User: The target is a STAS/SEC14 domain-containing protein from Hymenobacter, and the binder is a 65-residue minibinder.
Target sequence: MASPEITDFLSLTHRPDLGVLVARWQRQPLPDELHQGYWQILEVALAQQCRFWLIDARRRDNANQQNTPWMMETFFPAVGAQLGHSVYVAFLFAPAHLTEIEADTSVPPLTYFDGRPYHVQRFTDEHHAMEWLAACQQAKQVG
Starting binder sequence: NKKSSSERRKDELIRQVKILLIRVKKRGGGGAFKIEDDSEEYLRSKTKDELYLLIIQLRVWLRRN
How does this starting design sit on the target?

Reply: In the model, two binder helices do the work, the first and the last (helix 4). On helix 4, D49 hydrogen-bonds to target H35, W39 and W70, and K48 forms a salt bridge with target D32. Y52, L53 and I56 lie against target W39 and its neighbours, R59 pairs with target E43, and V60 rests on target L46. On helix 1, S6 hydrogen-bonds to target D32 and R9 pairs with target E5. Nothing here was measured in a lab: the structures are computed, and each effect is called from how a structure prediction model rates the interface. The starting design is the first reference.

User: The first step changes two helix 1 residues with no steady target contact, S5 and R23. Would you expect S5R+R23Q to help this binder engage the target?

Reply: No, predicted engagement seems unaffected, so the starting design remains the reference. R5 gains a salt bridge with target E33, while position 23 touches nothing steadily before or after. Arginine's positive charge suits an acidic residue, but one extra pair at the rim may simply add little.

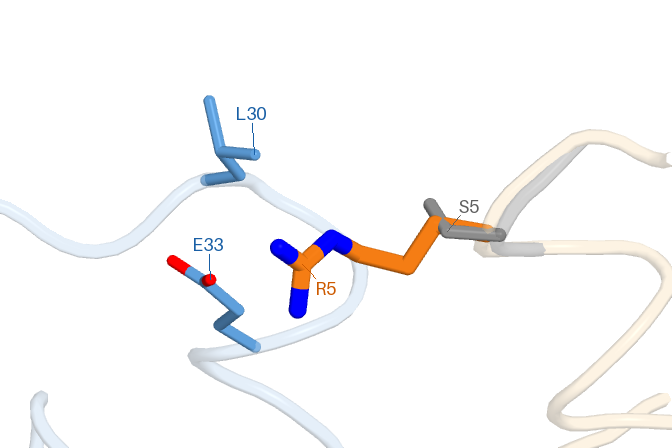
S5R on the binder, with the old side chain in gray, the new one in orange and target residues L30 and E33 in blue. In every panel, a dashed line is a polar contact in that particular model; the discussion ignores those that don't recur across predictions.

User: The next step alters two neighbours on helix 4, K48 and D49. Does K48E+D49N give the target a stronger partner than the reference?

Reply: No, a much weaker one by prediction, and the reference stands. K48's salt bridge with target D32 disappears, and E48 has no steady contact. N49 still lies on target W39 and now T74, but D49's hydrogen bonds to H35, W39 and W70 are gone. The whole pose shifts, and new contacts from Q57 and R64 don't make up for it. A likely factor is that E48 puts a negative charge where the target is already negative, though the two mutations can't be separated.

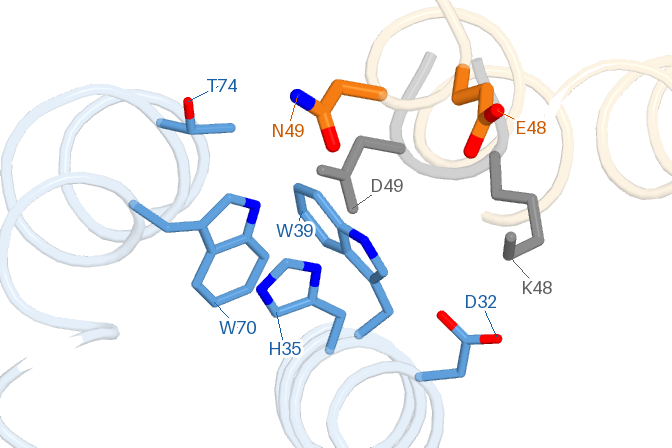
K48E and D49N on the binder, near target residues D32, H35, W39, W70 and T74.

User: What happens to binding of the target when the binder carries R9L+D49G? R9 pairs with target E5 and lies on Q36; D49 is the residue facing the two tryptophans.

Reply: Binding is predicted to deteriorate badly, so the reference doesn't change. The model can't place this variant with confidence, so there are no new contacts to read. What is at stake is clear from the reference: leucine can't keep a salt bridge with target E5, and glycine has no side chain to replace D49's hydrogen bonds. Either loss could contribute.

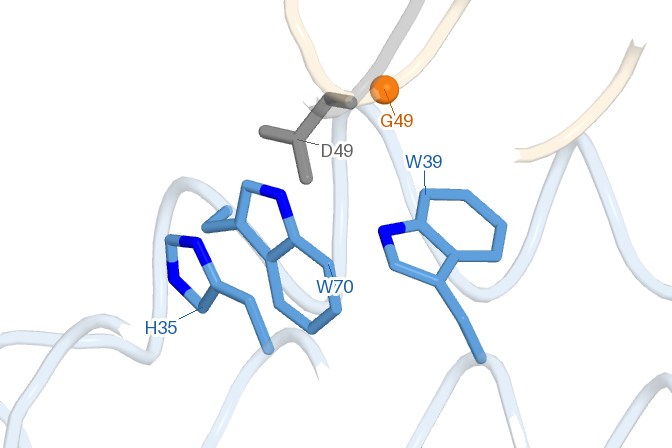
D49G on the binder, near target residues H35, W39 and W70.

User: The following step moves to the middle of helix 4, where I55 grazes target E43 and Q57 grazes target Q82. Is I55P+Q57V expected to make a better or a worse binder?

Reply: A far worse one, according to the prediction; the reference is kept. V57 still only grazes Q82, and P55 has no steady contact. The larger changes are elsewhere: the pose shifts, R9 loses target E5, D49 loses its hydrogen bond to H35, and I56 comes away from L42. Proline tends to disrupt a helix, which may be why residues far from position 55 lose their places.

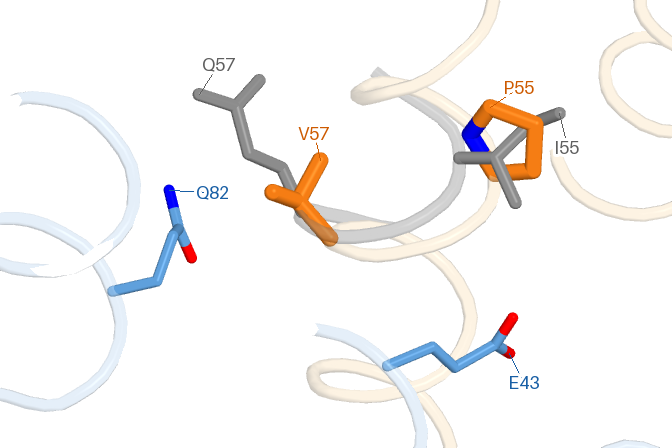
I55P and Q57V on the binder, near target residues E43 and Q82.

User: Does D49E+Q57M favour binding or disfavour it? The first mutation keeps the negative charge at position 49.

Reply: It disfavours binding, strongly, in the prediction, and the reference holds. No confident placement comes out, so the new contacts are unknown. Glutamate has aspartate's charge on a longer side chain, so the spot beside target H35, W39 and W70 may be sensitive to length as well as charge. Q57M is a less obvious suspect, since Q57 only grazes target Q82, but it isn't ruled out.

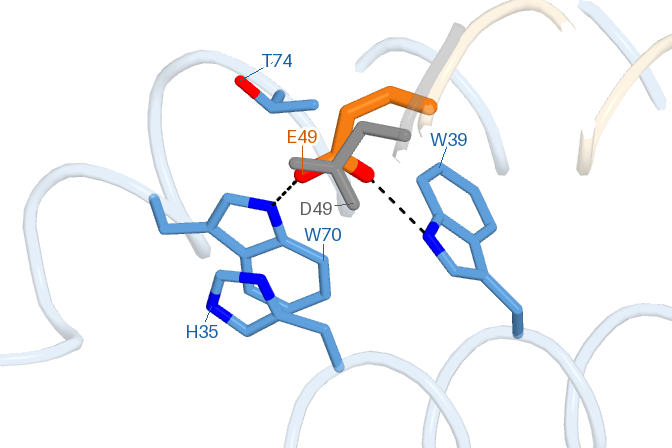
D49E on the binder, near target residues H35, W39, W70 and T74.

User: Is S6T+D49N an upgrade? S6 hydrogen-bonds to target D32, and asparagine is close to aspartate in size.

Reply: No, it is predicted to be a steep downgrade, and the reference is unchanged. N49 keeps hydrogen bonds to target W39 and W70 but loses the one to H35. T6 has no steady contact, so the link to D32 goes too. The pose shifts, and I56 leaves target L42 and Q82. Asparagine matches aspartate's size but not its charge, which suggests the charge matters here, with S6T as a possible accomplice.

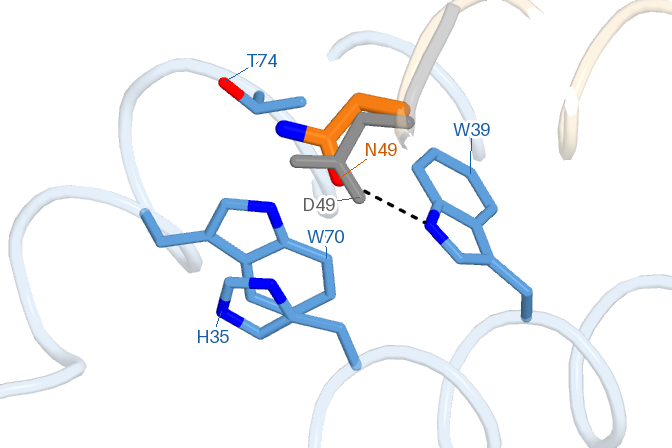
D49N on the binder, near target residues H35, W39, W70 and T74.

User: Would you expect D49E+I56T to help this binder engage the target? I56 lies against target W39, L42, E43 and Q82.

Reply: No, it should hinder engagement severely, as modelled, so the reference remains. Again there is no trustworthy pose to inspect. Threonine is smaller and more polar than isoleucine, so it probably offers less to the greasy parts of W39 and L42. D49E has now appeared in two poor combinations, which adds suspicion but doesn't isolate it.

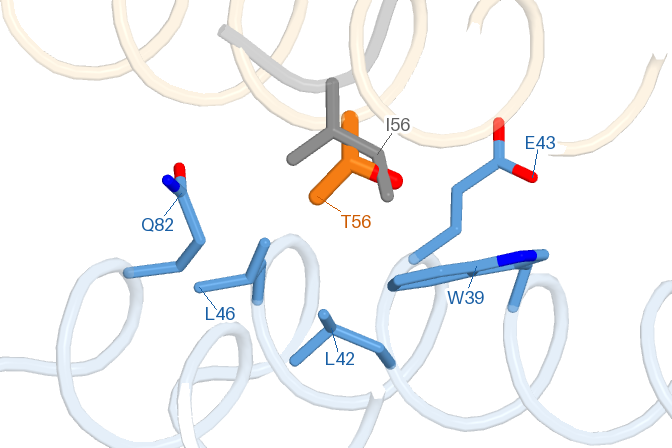
I56T on the binder, near target residues W39, L42, E43, L46 and Q82.

User: The next step keeps position 56 greasy and changes R63, which grazes target L46 and A47 near the end of helix 4. Is I56L+R63Q a stronger partner for the target than the reference?

Reply: No, a much weaker one is predicted, and the reference stays put. L56 holds on to target L42 and E43 and reaches L46, but gives up W39 and Q82. Q63 settles against target M1 and A47. Leucine is as large and greasy as isoleucine but differently shaped, so shape may matter at position 56; R63Q could share the blame.

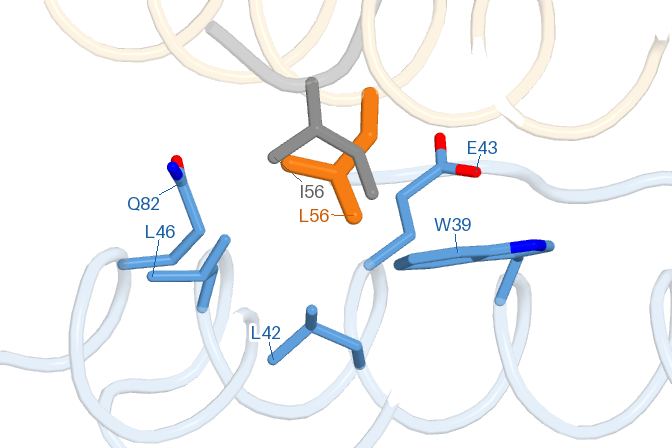
I56L on the binder, near target residues W39, L42, E43, L46 and Q82.

User: What happens to binding of the target with Y52I+V60Y? Y52 lies on target Q36 and W39, and V60 on target L46.

Reply: Binding is expected to deteriorate sharply, leaving the reference as it was. I52 keeps W39 but drops Q36, while Y60 keeps L46 and adds A47. The pose shifts, costing R9's link to target E5, K48's to D32 and D49's to H35. One plausible reason is that isoleucine lacks the aromatic ring that tyrosine sets against W39, but the bulkier Y60 may equally have pushed the helix out of place.

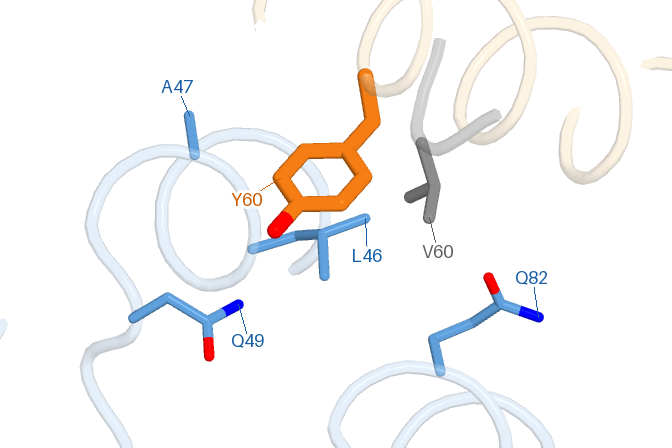
V60Y on the binder, near target residues L46, A47, Q49 and Q82.

User: Does D49W+V60S turn this binder into a better or a worse one? It puts a large aromatic at position 49 and a small polar residue at position 60.

Reply: A much worse one, the prediction says, and the reference survives. The model gives no confident pose for it. Tryptophan is far bulkier than aspartate and carries no charge, so it probably can't take over D49's role beside target H35, W39 and W70. Serine is also a poorer match than valine for greasy L46, so the fault may be shared.

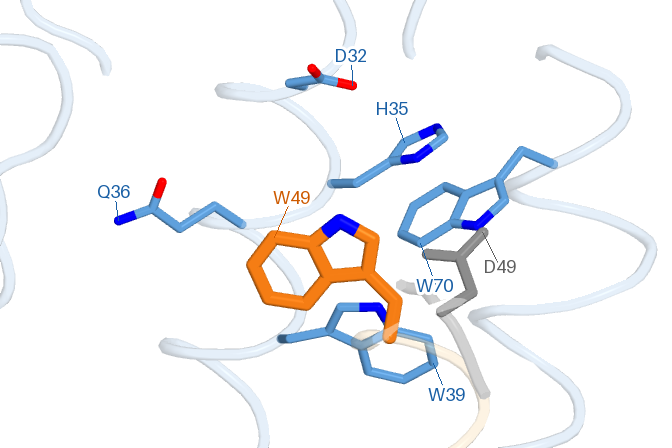
D49W on the binder, near target residues D32, H35, Q36, W39 and W70.

User: Does S5R+I56A favour binding or disfavour it? S5R returns from the first step, now with a cut to a very small side chain at position 56.

Reply: It favours binding, by a plain margin in the prediction, and this variant becomes the new reference. A56 touches only target E43, giving up W39, L42 and Q82, and R5 merely grazes L30. Yet the pose shifts and others gain: Q57 hydrogen-bonds to target Q82, R59 reaches S3 and V60 reaches A47. Perhaps the smaller alanine lets the helix settle differently. S5R made no difference alongside R23Q, which points towards I56A without proving it.

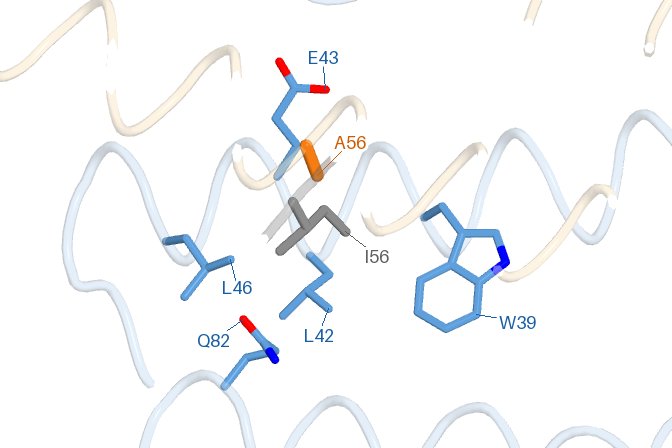
I56A on the binder, near target residues W39, L42, E43, L46 and Q82.

User: In the new reference, R59 pairs with target E43, lies on A2 and S3, and hydrogen-bonds to the backbone of S3. L62 grazes A2. Is R59F+L62E an upgrade?

Reply: No, a severe downgrade is predicted, so the S5R+I56A design stays the reference. The variant has no reliable pose. Phenylalanine has no charge to pair with target E43, and that loss probably hurts. L62E came along too, so its part is unknown.

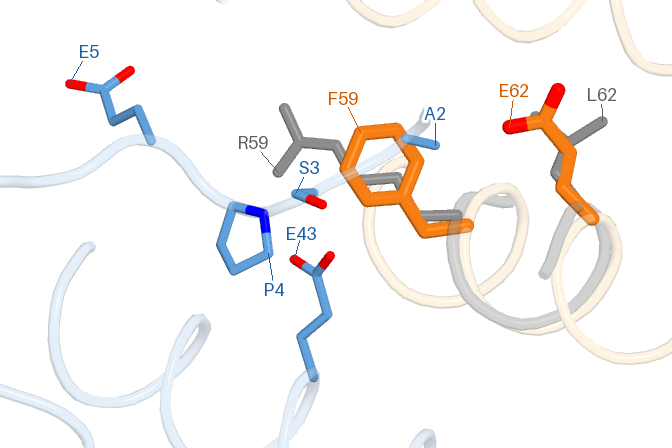
R59F and L62E on the binder, laid onto the earlier design's pose, near target residues A2, S3, P4, E5 and E43.

User: The next step replaces two arginines. R9 pairs with target E5 and hydrogen-bonds to Q36; R63 lies on target A47. Would you expect R9I+R63L to help this binder engage the target?

Reply: Yes, it should help, plainly so in the prediction, and the reference now carries S5R, R9I, I56A and R63L. I9 gives up E5 and Q36 and rests on target D32. L63 stays on A47, where a greasy side chain is a natural match. Meanwhile R5 gains salt bridges with target D32 and E33, and R64 hydrogen-bonds to the backbone of A47. Which mutation matters more is open, but R9's salt bridge evidently isn't essential in this setting.

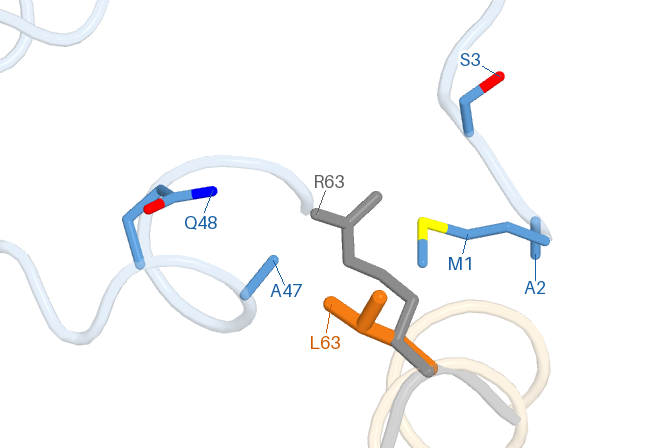
R63L on the binder, near target residues M1, A2, S3, A47 and Q48.

User: Two other arginines are next: R5, paired with target D32 and E33, and R64, hydrogen-bonded to the backbone of L46 and A47. Is R5W+R64M a stronger partner for the target than the reference?

Reply: No, a far weaker one, as computed, and the reference is retained. W5 only grazes D32, and M64 lies on A47 without the hydrogen bonds. Neither replacement is charged, so the acidic pair D32 and E33 probably loses a good match at position 5. The share owed to R64M can't be told.

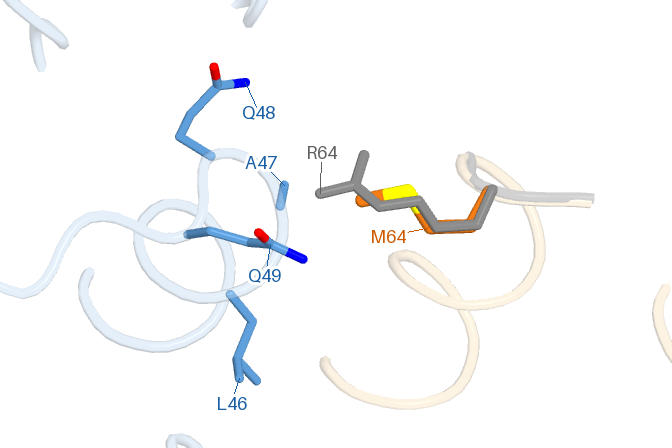
R64M on the binder, near target residues L46, A47, Q48 and Q49.

User: What happens to binding of the target with K18Q+I55R? Neither K18 on helix 1 nor I55 on helix 4 has a steady contact in the reference.

Reply: Binding probably stays level, and the reference carries on. Q18 and R55 make no steady contact either, which fits a neutral result. Position 55 apparently tolerates a long charged side chain, so the earlier trouble with I55P+Q57V needn't mean that isoleucine itself is required.

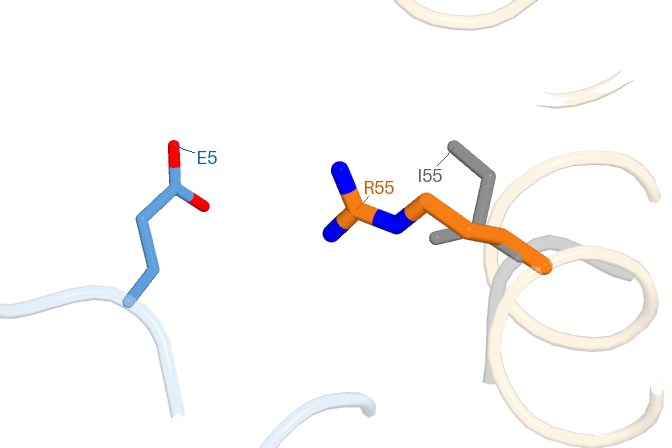
I55R on the binder, near target residue E5.

User: The next step is on helix 3, away from the target. Does R44A+S45T make the binder better or worse?

Reply: Neither; it is predicted to be comparable, and the reference keeps its place. Positions 44 and 45 touch nothing steadily before or after. D49 gains contact with target T74 while R5 loses its salt bridge with E33, and the contacts don't show why these balance out.

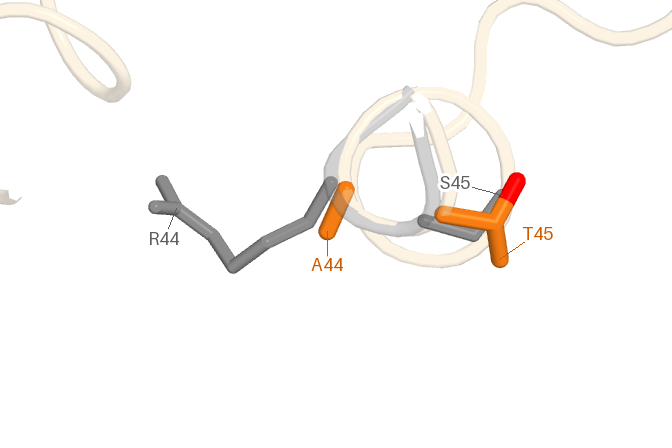
R44A and S45T on the binder, with no target residue close enough to be drawn.

User: Which design ends up best, and how does it differ from the start?

Reply: The best is the reference carrying S5R, R9I, I56A and R63L, predicted to be plainly better than the starting design, with a confidently modelled interface.
Final binder sequence: NKKSRSERIKDELIRQVKILLIRVKKRGGGGAFKIEDDSEEYLRSKTKDELYLLIAQLRVWLLRN

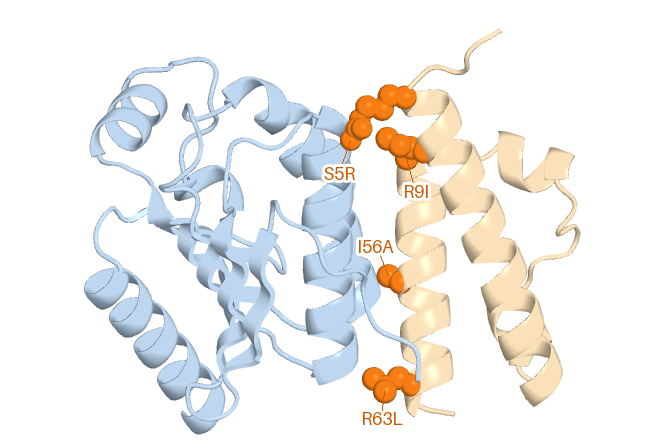
The whole final complex, with the target in pale blue, the binder in pale orange and the side chains that differ from the start as orange spheres.

User: What, then, does this target want from a binder?

Reply: The predictions favor an aspartate at position 49, facing target H35, W39 and W70. Asparagine, glutamate, glycine and tryptophan all came with large predicted losses, though always beside a second mutation. They also favor positive charge opposite the target's acids: K48 and R5 near D32 and E33, and R59 near E43. The support for R5 is softer, since adding it once changed nothing.

Along the rest of helix 4, keep tyrosine at 52 against W39, a small alanine at 56, and greasy side chains at 60 and 63 beside L46 and A47. R64 is worth keeping for its hydrogen bonds to the backbone there. At position 9, isoleucine works in the final design, so an arginine isn't needed. Avoid negative charge near D32 and proline within helix 4. One possible weak spot remains: binder E12 sits close to target E5, like charge near like. Most of these lessons come from paired mutations, so single changes would be the way to test them.